# Recognising a charged strand and helix on nicotinamide-nucleotide amidase

A polar protein surface is already well served by water, so a binder must replace the hydrogen bonds it displaces while accommodating charges of both signs. This site on an actinomycete nicotinamide-nucleotide amidase poses that problem with an exposed strand, rich in histidine and glutamate, beside an arginine-rich helix. All structures and binding effects here are computed, not measured, and may be mistaken.

Target: MTTLIDGAQPLLDDIAARARTSGVRVAVAESLTAGLLATQLGAAEGASTWFAGGVVSYLDEVKFTVLGVDPGPVVTARCAEQMADGVARLTGADVTVSVTGVGGPGPQEGRPAGTVFVGGHLRGTARHEEHHLPGDPEDVLTGTVLRALEMLRRLLDEA

Starting binder: SALEAALLREALDYLADFERAVKQDGSQEVSISGLKLKDGTTVDIKLAKDKDGKIRVRVRAMPKGSDKWTVYKVEGGKITKLKEAPADDKDSLD

A model of the two together, with the target as the first chain:
Amino acid sequence: MTTLIDGAQPLLDDIAARARTSGVRVAVAESLTAGLLATQLGAAEGASTWFAGGVVSYLDEVKFTVLGVDPGPVVTARCAEQMADGVARLTGADVTVSVTGVGGPGPQEGRPAGTVFVGGHLRGTARHEEHHLPGDPEDVLTGTVLRALEMLRRLLDEA
Amino acid sequence: SALEAALLREALDYLADFERAVKQDGSQEVSISGLKLKDGTTVDIKLAKDKDGKIRVRVRAMPKGSDKWTVYKVEGGKITKLKEAPADDKDSLD
């Protein structure tokens, strides 16, 4: 296991406490982060009691066939929401988050590097955030994970 | 109003998170869409940092059954109404 992302530990502590208090299950759907988000969650206290797992849908086709995302552009709010909904259906989780975006260094789908959508799903209700993160590809990936953890913590407060 | 108090509370919570994100990794902007208040009001929020470190905060709210957004700014811990916009206006937070 690699070390935790700098700044993740306080978020993970809060997530773990809230998930246990609420009695909910959590899952994630990733693309650009390639499992890095799930790795952070797996390191959180008591993860085996609340973290159901996730899907890494790196290629577009995996989003379409596994997560049920409608074929089309994937650096979009719609794709992020559909990914979160899809992994909720697959895992039975009450709360899910998803990430899709452009890690860089070049653009994708006409969106510049650092364009990231974070999807959220709480018991059938969807939302999303659009973020513009600076830095090299590694900075974008770690920032994406932190923004997803913040979304997850917020959803757990609402559960 | 009770609505404006709720909107301010949401905006300030997101502002605190965005300020931390700016310090952590230099985040430049976040748009939040699809929040629902208890009364069914839909809320969107946009926060953006300029190069001077100042953060612009805009909020829009559409009460359940309404066909209009009310757009607000948040500055100095206060929320102020700016304008109304049609429900299909996608630029009202710019």

The 94-residue binder pairs its first strand with the target backbone at H128, E130 and H132. Its first helix faces the target helix, where binder D17 and D25 form salt bridges with R154 and R147, respectively. Mutations are always in the binder, and residues numbered above 100 are always the target's.

## Step 1. A21→S + V30→A + I32→Y

With A21→S + V30→A + I32→Y, the design ranks far better than the start and becomes the running best. On the binder strand, I32 lay against E129 alone, whereas the broader Y32 also reaches H131. A30 keeps valine's contact with H131 using less bulk, and helix residue 21 still only grazes R147. All three mutations carry forward, though this step cannot apportion the credit.

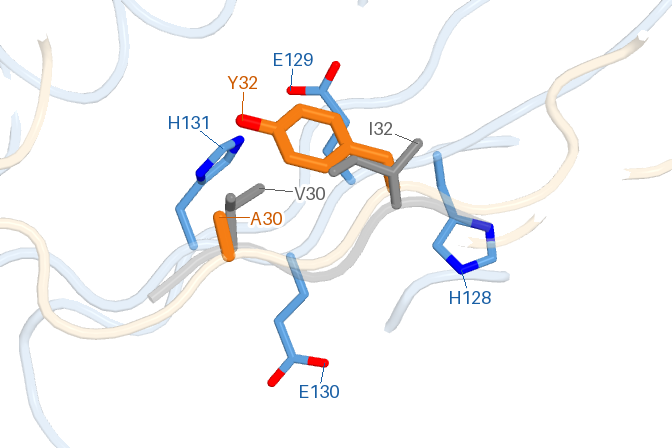
I32→Y and V30→A beside target H128 to H131, with old side chains gray, new ones orange and target residues blue. Each close-up shows one of several predicted models, with close polar atoms joined by dashes; only those that persist from model to model count as bonds in the text.

## Step 2. A30→M

Predicted affinity decreases sharply with A30→M. Alanine sat against H131, but the methionine variant cannot be placed reliably on the target. Crowding is a plausible cause, although there are no contacts to confirm it.

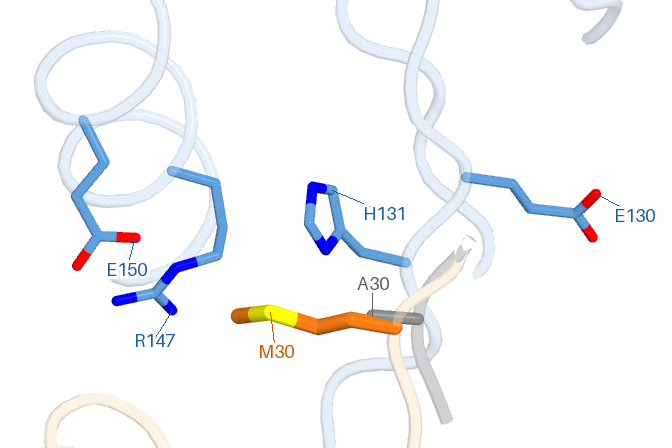
A30→M with target E130, H131, R147 and E150.

## Step 3. E29→R + S31→E + Y32→V

The strand mutations E29→R + S31→E + Y32→V rank worse. Backbone pairing survives, and R29 adds a hydrogen bond to H132. However, E31 brings a negative charge near E130, V32 lacks tyrosine's contact with H131, and binder L35 leaves R127. Repulsion and lost packing may both contribute.

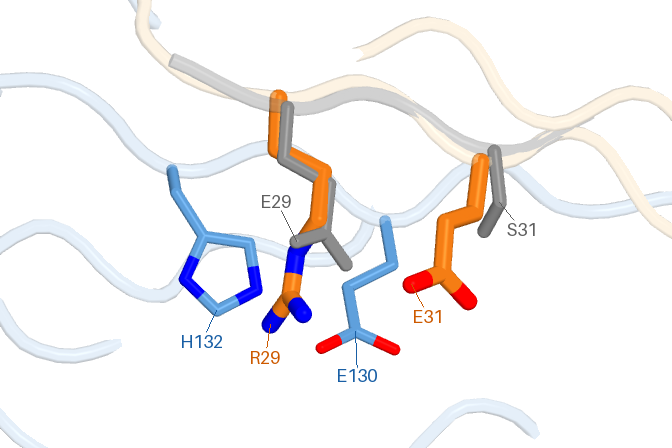
E29→R and S31→E opposite target E130 and H132.

## Step 4. Y32→I

The single reversion Y32→I ranks worse. Isoleucine retains E129 but gives up H131, and a new salt bridge from binder D17 to R153 does not compensate. This isolates a benefit of tyrosine, probably because its flat ring spans two neighbouring side chains on one face of the target strand.

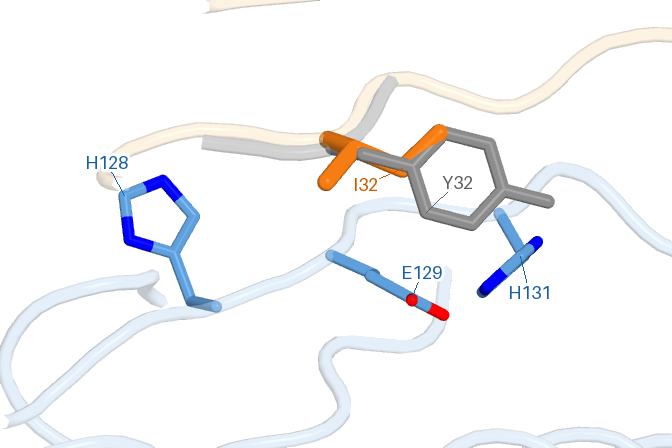
Y32→I near target H128, E129 and H131.

## Step 5. Y14→I + Q24→R + A30→E

Together, Y14→I + Q24→R + A30→E rank far worse. On the helix, I14 still meets R154, and R24 rests on L146, which glutamine only brushed. E30 adds a hydrogen bond to H131 and a salt bridge to R147. Yet binder Q28 loses its backbone bond to H132, and L35 its contact with R127, suggesting that accommodating glutamate disturbs both ends of the paired strand.

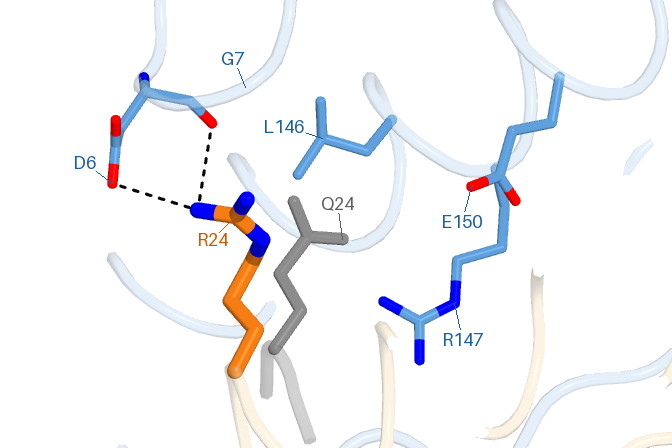
Q24→R among target D6, G7, L146, R147 and E150.

## Step 6. L35→F

L35→F decreases predicted affinity. Both side chains lie against R127 at the end of the paired segment, so the contacts do not explain the difference. A branched, flexible leucine may simply fit there more easily than a rigid ring.

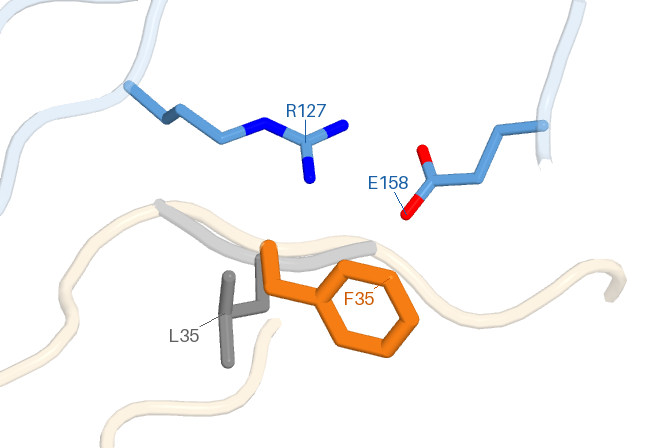
L35→F with target R127 and E158.

## Step 7. S21→G + E29→Y + A30→L

The variant S21→G + E29→Y + A30→L ranks far worse. Position 29 trades its backbone bond to H132 for packing against E130 and H132. L30 reaches E129 as well as H131, while binder Y32 loses H131 and L35 loses R127. Leucine may be displacing the tyrosine, and glycine, still marginal to R147, may loosen the helix.

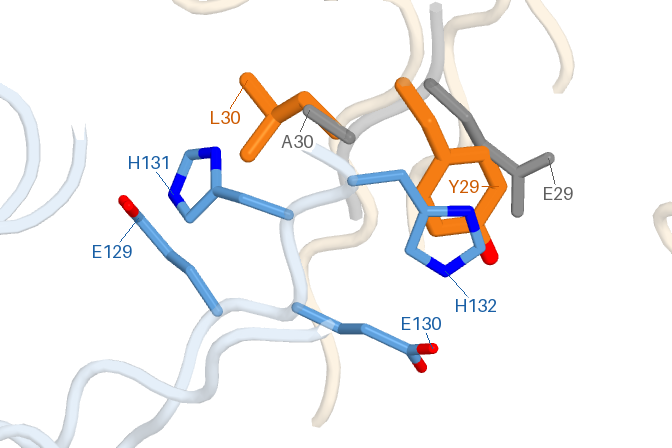
E29→Y and A30→L along target E129 to H132.

## Step 8. Q24→F + D25→A + L35→W

A large decrease in predicted affinity follows Q24→F + D25→A + L35→W. No dependable arrangement of the complex emerges. Alanine removes the charge that paired with R147, while large rings replace the peripheral Q24 and the leucine beside R127. Any of these could be responsible.

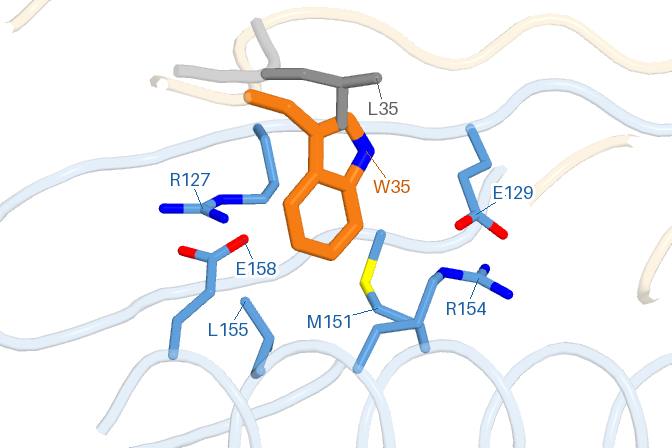
L35→W near target R127, E129, M151 and R154.

## Step 9. S31→I + S33→Q + K36→Q

With S31→I + S33→Q + K36→Q, the design ranks worse. I31 keeps the backbone bond to E130 and adds packing, Q33 reproduces serine's contacts with H128, and position 36 still has no lasting partner. Binder E29 now lies near the like-charged E130, a possible penalty, but the contacts otherwise explain little.

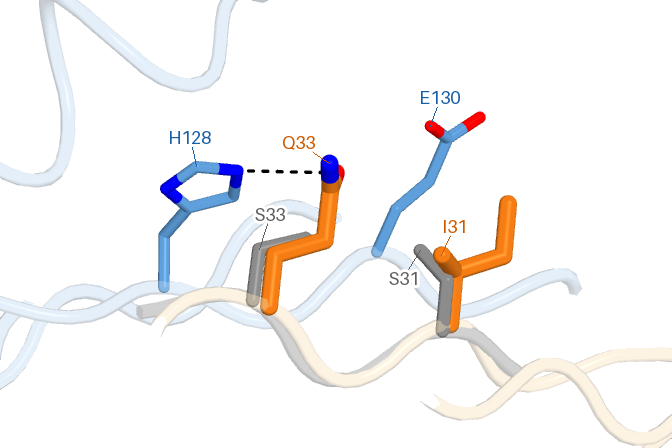
S33→Q and S31→I opposite target H128 and E130.

## Step 10. D13→S + G26→L + A30→R

Predicted affinity decreases steeply with D13→S + G26→L + A30→R. S13 still hydrogen-bonds to R154, and loop residue 26 remains peripheral. R30 gains a hydrogen bond to H131 and a salt bridge to E150, but brings positive charge close to R147. Binder D25, Q28 and L35 lose their respective contacts with R147, H132 and R127. Again, a long side chain at 30 seems to cost more than it gains.

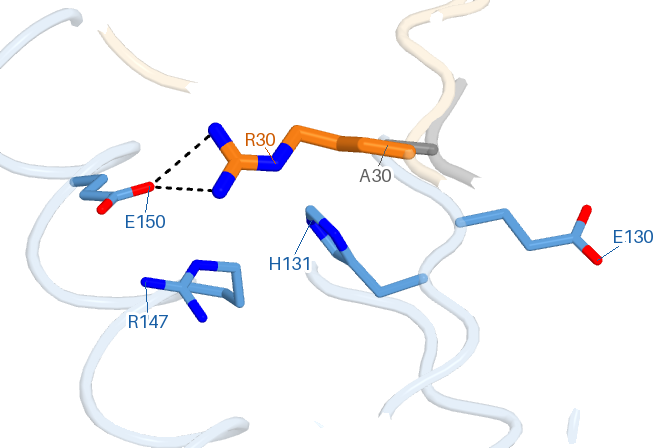
A30→R among target E130, H131, R147 and E150.

## Step 11. Q24→K + D25→Y + G26→A

Q24→K + D25→Y + G26→A leaves the ranking essentially unchanged and is not kept. The binder sits differently, with Y25 lying against G135 and D136 and hydrogen-bonding to the latter, in place of the salt bridge to R147. K24 and A26 make no persistent contact. A similar rank can thus conceal a different interface.

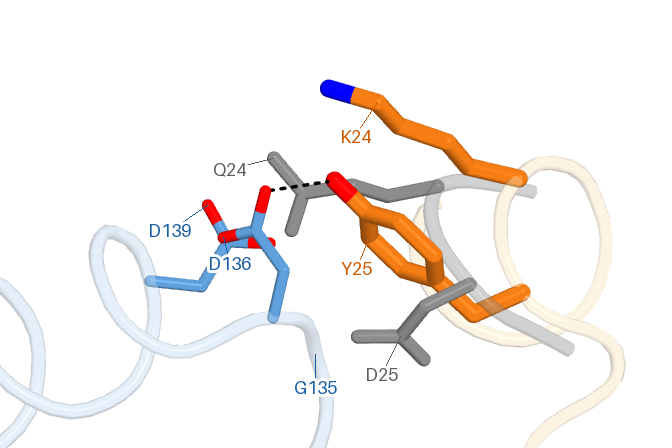
D25→Y and Q24→K near target G135, D136 and D139, with the old binder overlaid on the new pose.

## Step 12. S21→A + Y32→I + L47→M

The combination S21→A + Y32→I + L47→M ranks worse. Residue 21 still skims R147, and residue 47, on the second strand, has no stable target contact in either form. I32 again misses H131, which by analogy with step 4 could account for the result.

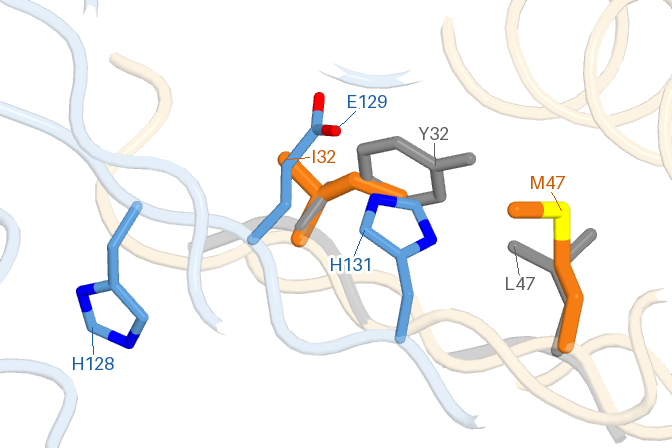
Y32→I and L47→M, shown with target H128, E129 and H131.

## Step 13. D17→Y + E29→K + L35→P

After D17→Y + E29→K + L35→P, the design ranks far worse. The binder relocates: Y17 meets target F64, G72 and P73, P35 meets target R78, and K29 has no regular partner. The old links to R154, R127 and H132 are gone. Proline, lacking a backbone NH, may distort the strand, but its effect is not isolated.

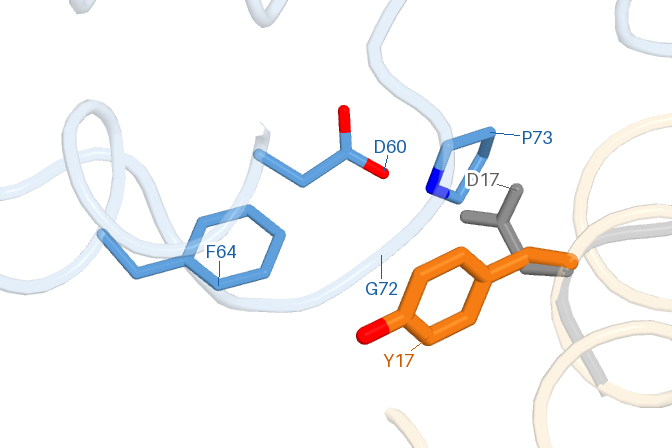
D17→Y near target D60, F64, G72 and P73, with the old binder overlaid on the new pose.

## Step 14. D13→E + Q24→D + S33→F

D13→E + Q24→D + S33→F greatly decreases predicted affinity. Position 13 loses its hydrogen bond to R154, and D24 lacks even glutamine's light contacts. Where S33 paired with H128, F33 pairs with H132 and rests on L133 and P134. The strand has shifted along the target, perhaps drawn by this more hydrophobic patch.

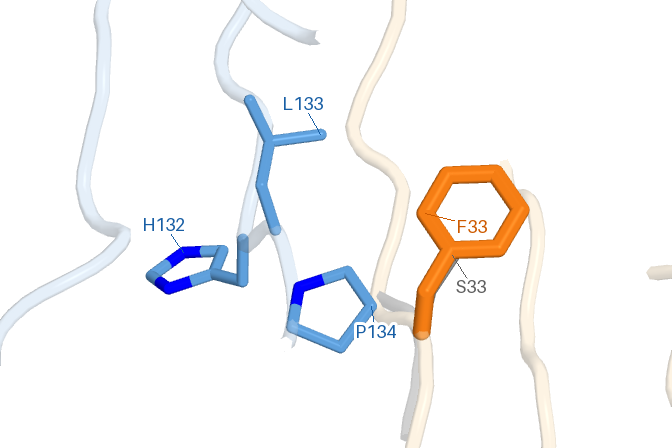
S33→F beside target H132, L133 and P134, with the old binder overlaid on the new pose.

## Step 15. S21→F + Q24→L + E29→T

The variant S21→F + Q24→L + E29→T ranks better and replaces the step 1 design as the running best. Serine hardly reached R147, whereas F21 lies against both L146 and R147. L24 and T29 touch the target only lightly. Binder S27 gains a hydrogen bond to R147, while positions 28 and 29 lose their backbone bonds to H132. Burying the ring against leucine and the arginine's hydrocarbon stem may outweigh those losses, though no variant tests it alone.

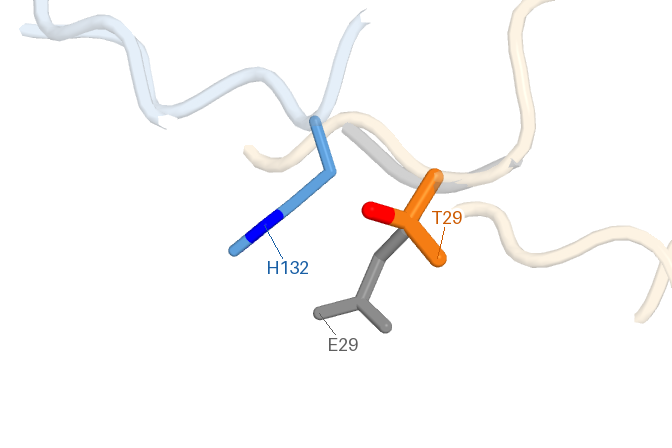
E29→T beside target H132.

## Step 16. D17→E

Predicted affinity increases with D17→E, which joins the running best. The longer acid keeps the salt bridge to R154 and the contact with E150, despite now lying near the negative charges of both E129 and E150. Binder F21 also gains contact with E150. The extra methylene may let the helices settle together while preserving the ion pair.

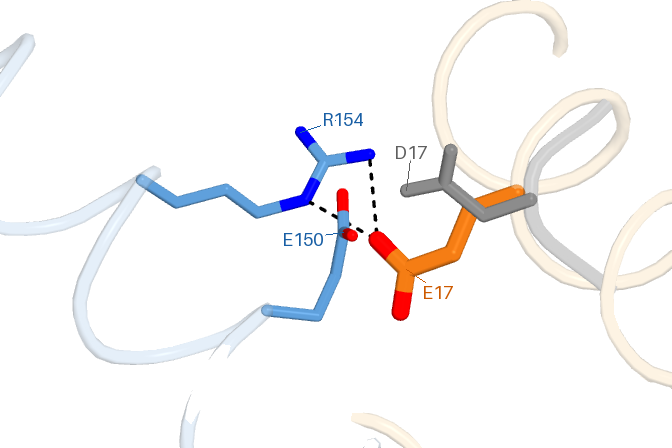
D17→E with target E150 and R154.

## Step 17. D25→W

D25→W ranks far worse and is discarded. Tryptophan cannot replace aspartate's salt bridge to R147, and the model finds no trustworthy placement for the binder. Lost charge and added bulk may both matter, since the Y25 variant of step 11 holds its rank only in another pose.

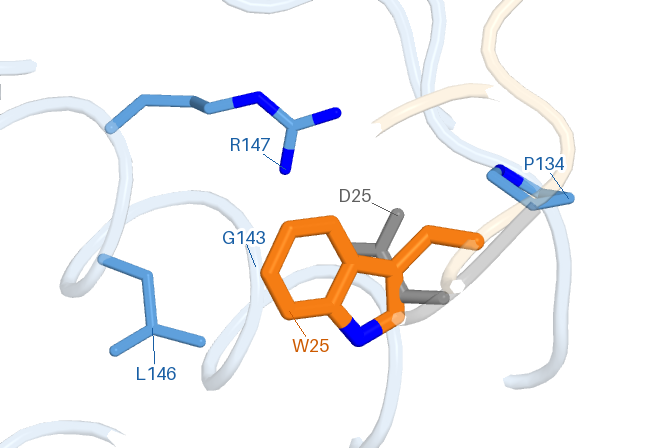
D25→W near target P134, G143, L146 and R147.

## What the site asks of a binder

The best design overall comes from step 16 and carries D17→E + A21→F + Q24→L + E29→T + V30→A + I32→Y. It ranks far better than the start, and its interface is predicted with confidence.

Final binder: SALEAALLREALDYLAEFERFVKLDGSQTASYSGLKLKDGTTVDIKLAKDKDGKIRVRVRAMPKGSDKWTVYKVEGGKITKLKEAPADDKDSLD

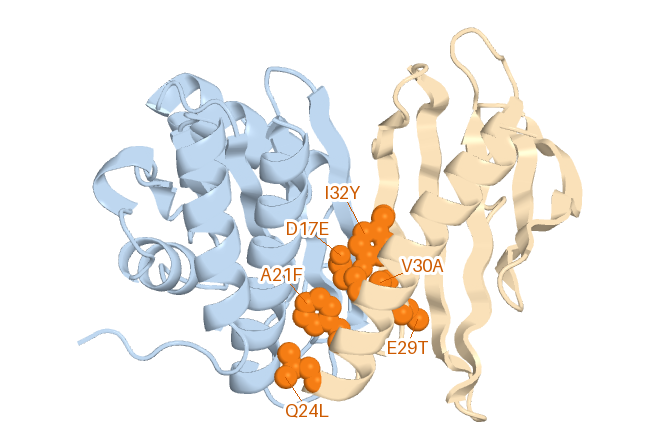
The final complex, with the target pale blue, the binder pale orange and side chains that differ from the start as orange spheres.

Along the binder strand, the predictions favor serines at 31 and 33, paired through their backbones with E130 and H128. They also favor a small alanine at 30, tyrosine at 32 across E129 and H131, and leucine at 35 against R127.

Along the binder helix, they favor acids facing the target's arginines: D13 and E17 at R154, and D25 at R147. Binder R20 pairs with E150, and an aromatic ring at 21 appears to suit the surface of L146, R147 and E150.

The predictions argue against larger residues at 30, rings at 35, smaller aliphatic replacements for Y32 and tryptophan at 25. At this site, new local contacts often come at the expense of others, so each mutation is best judged across the whole interface.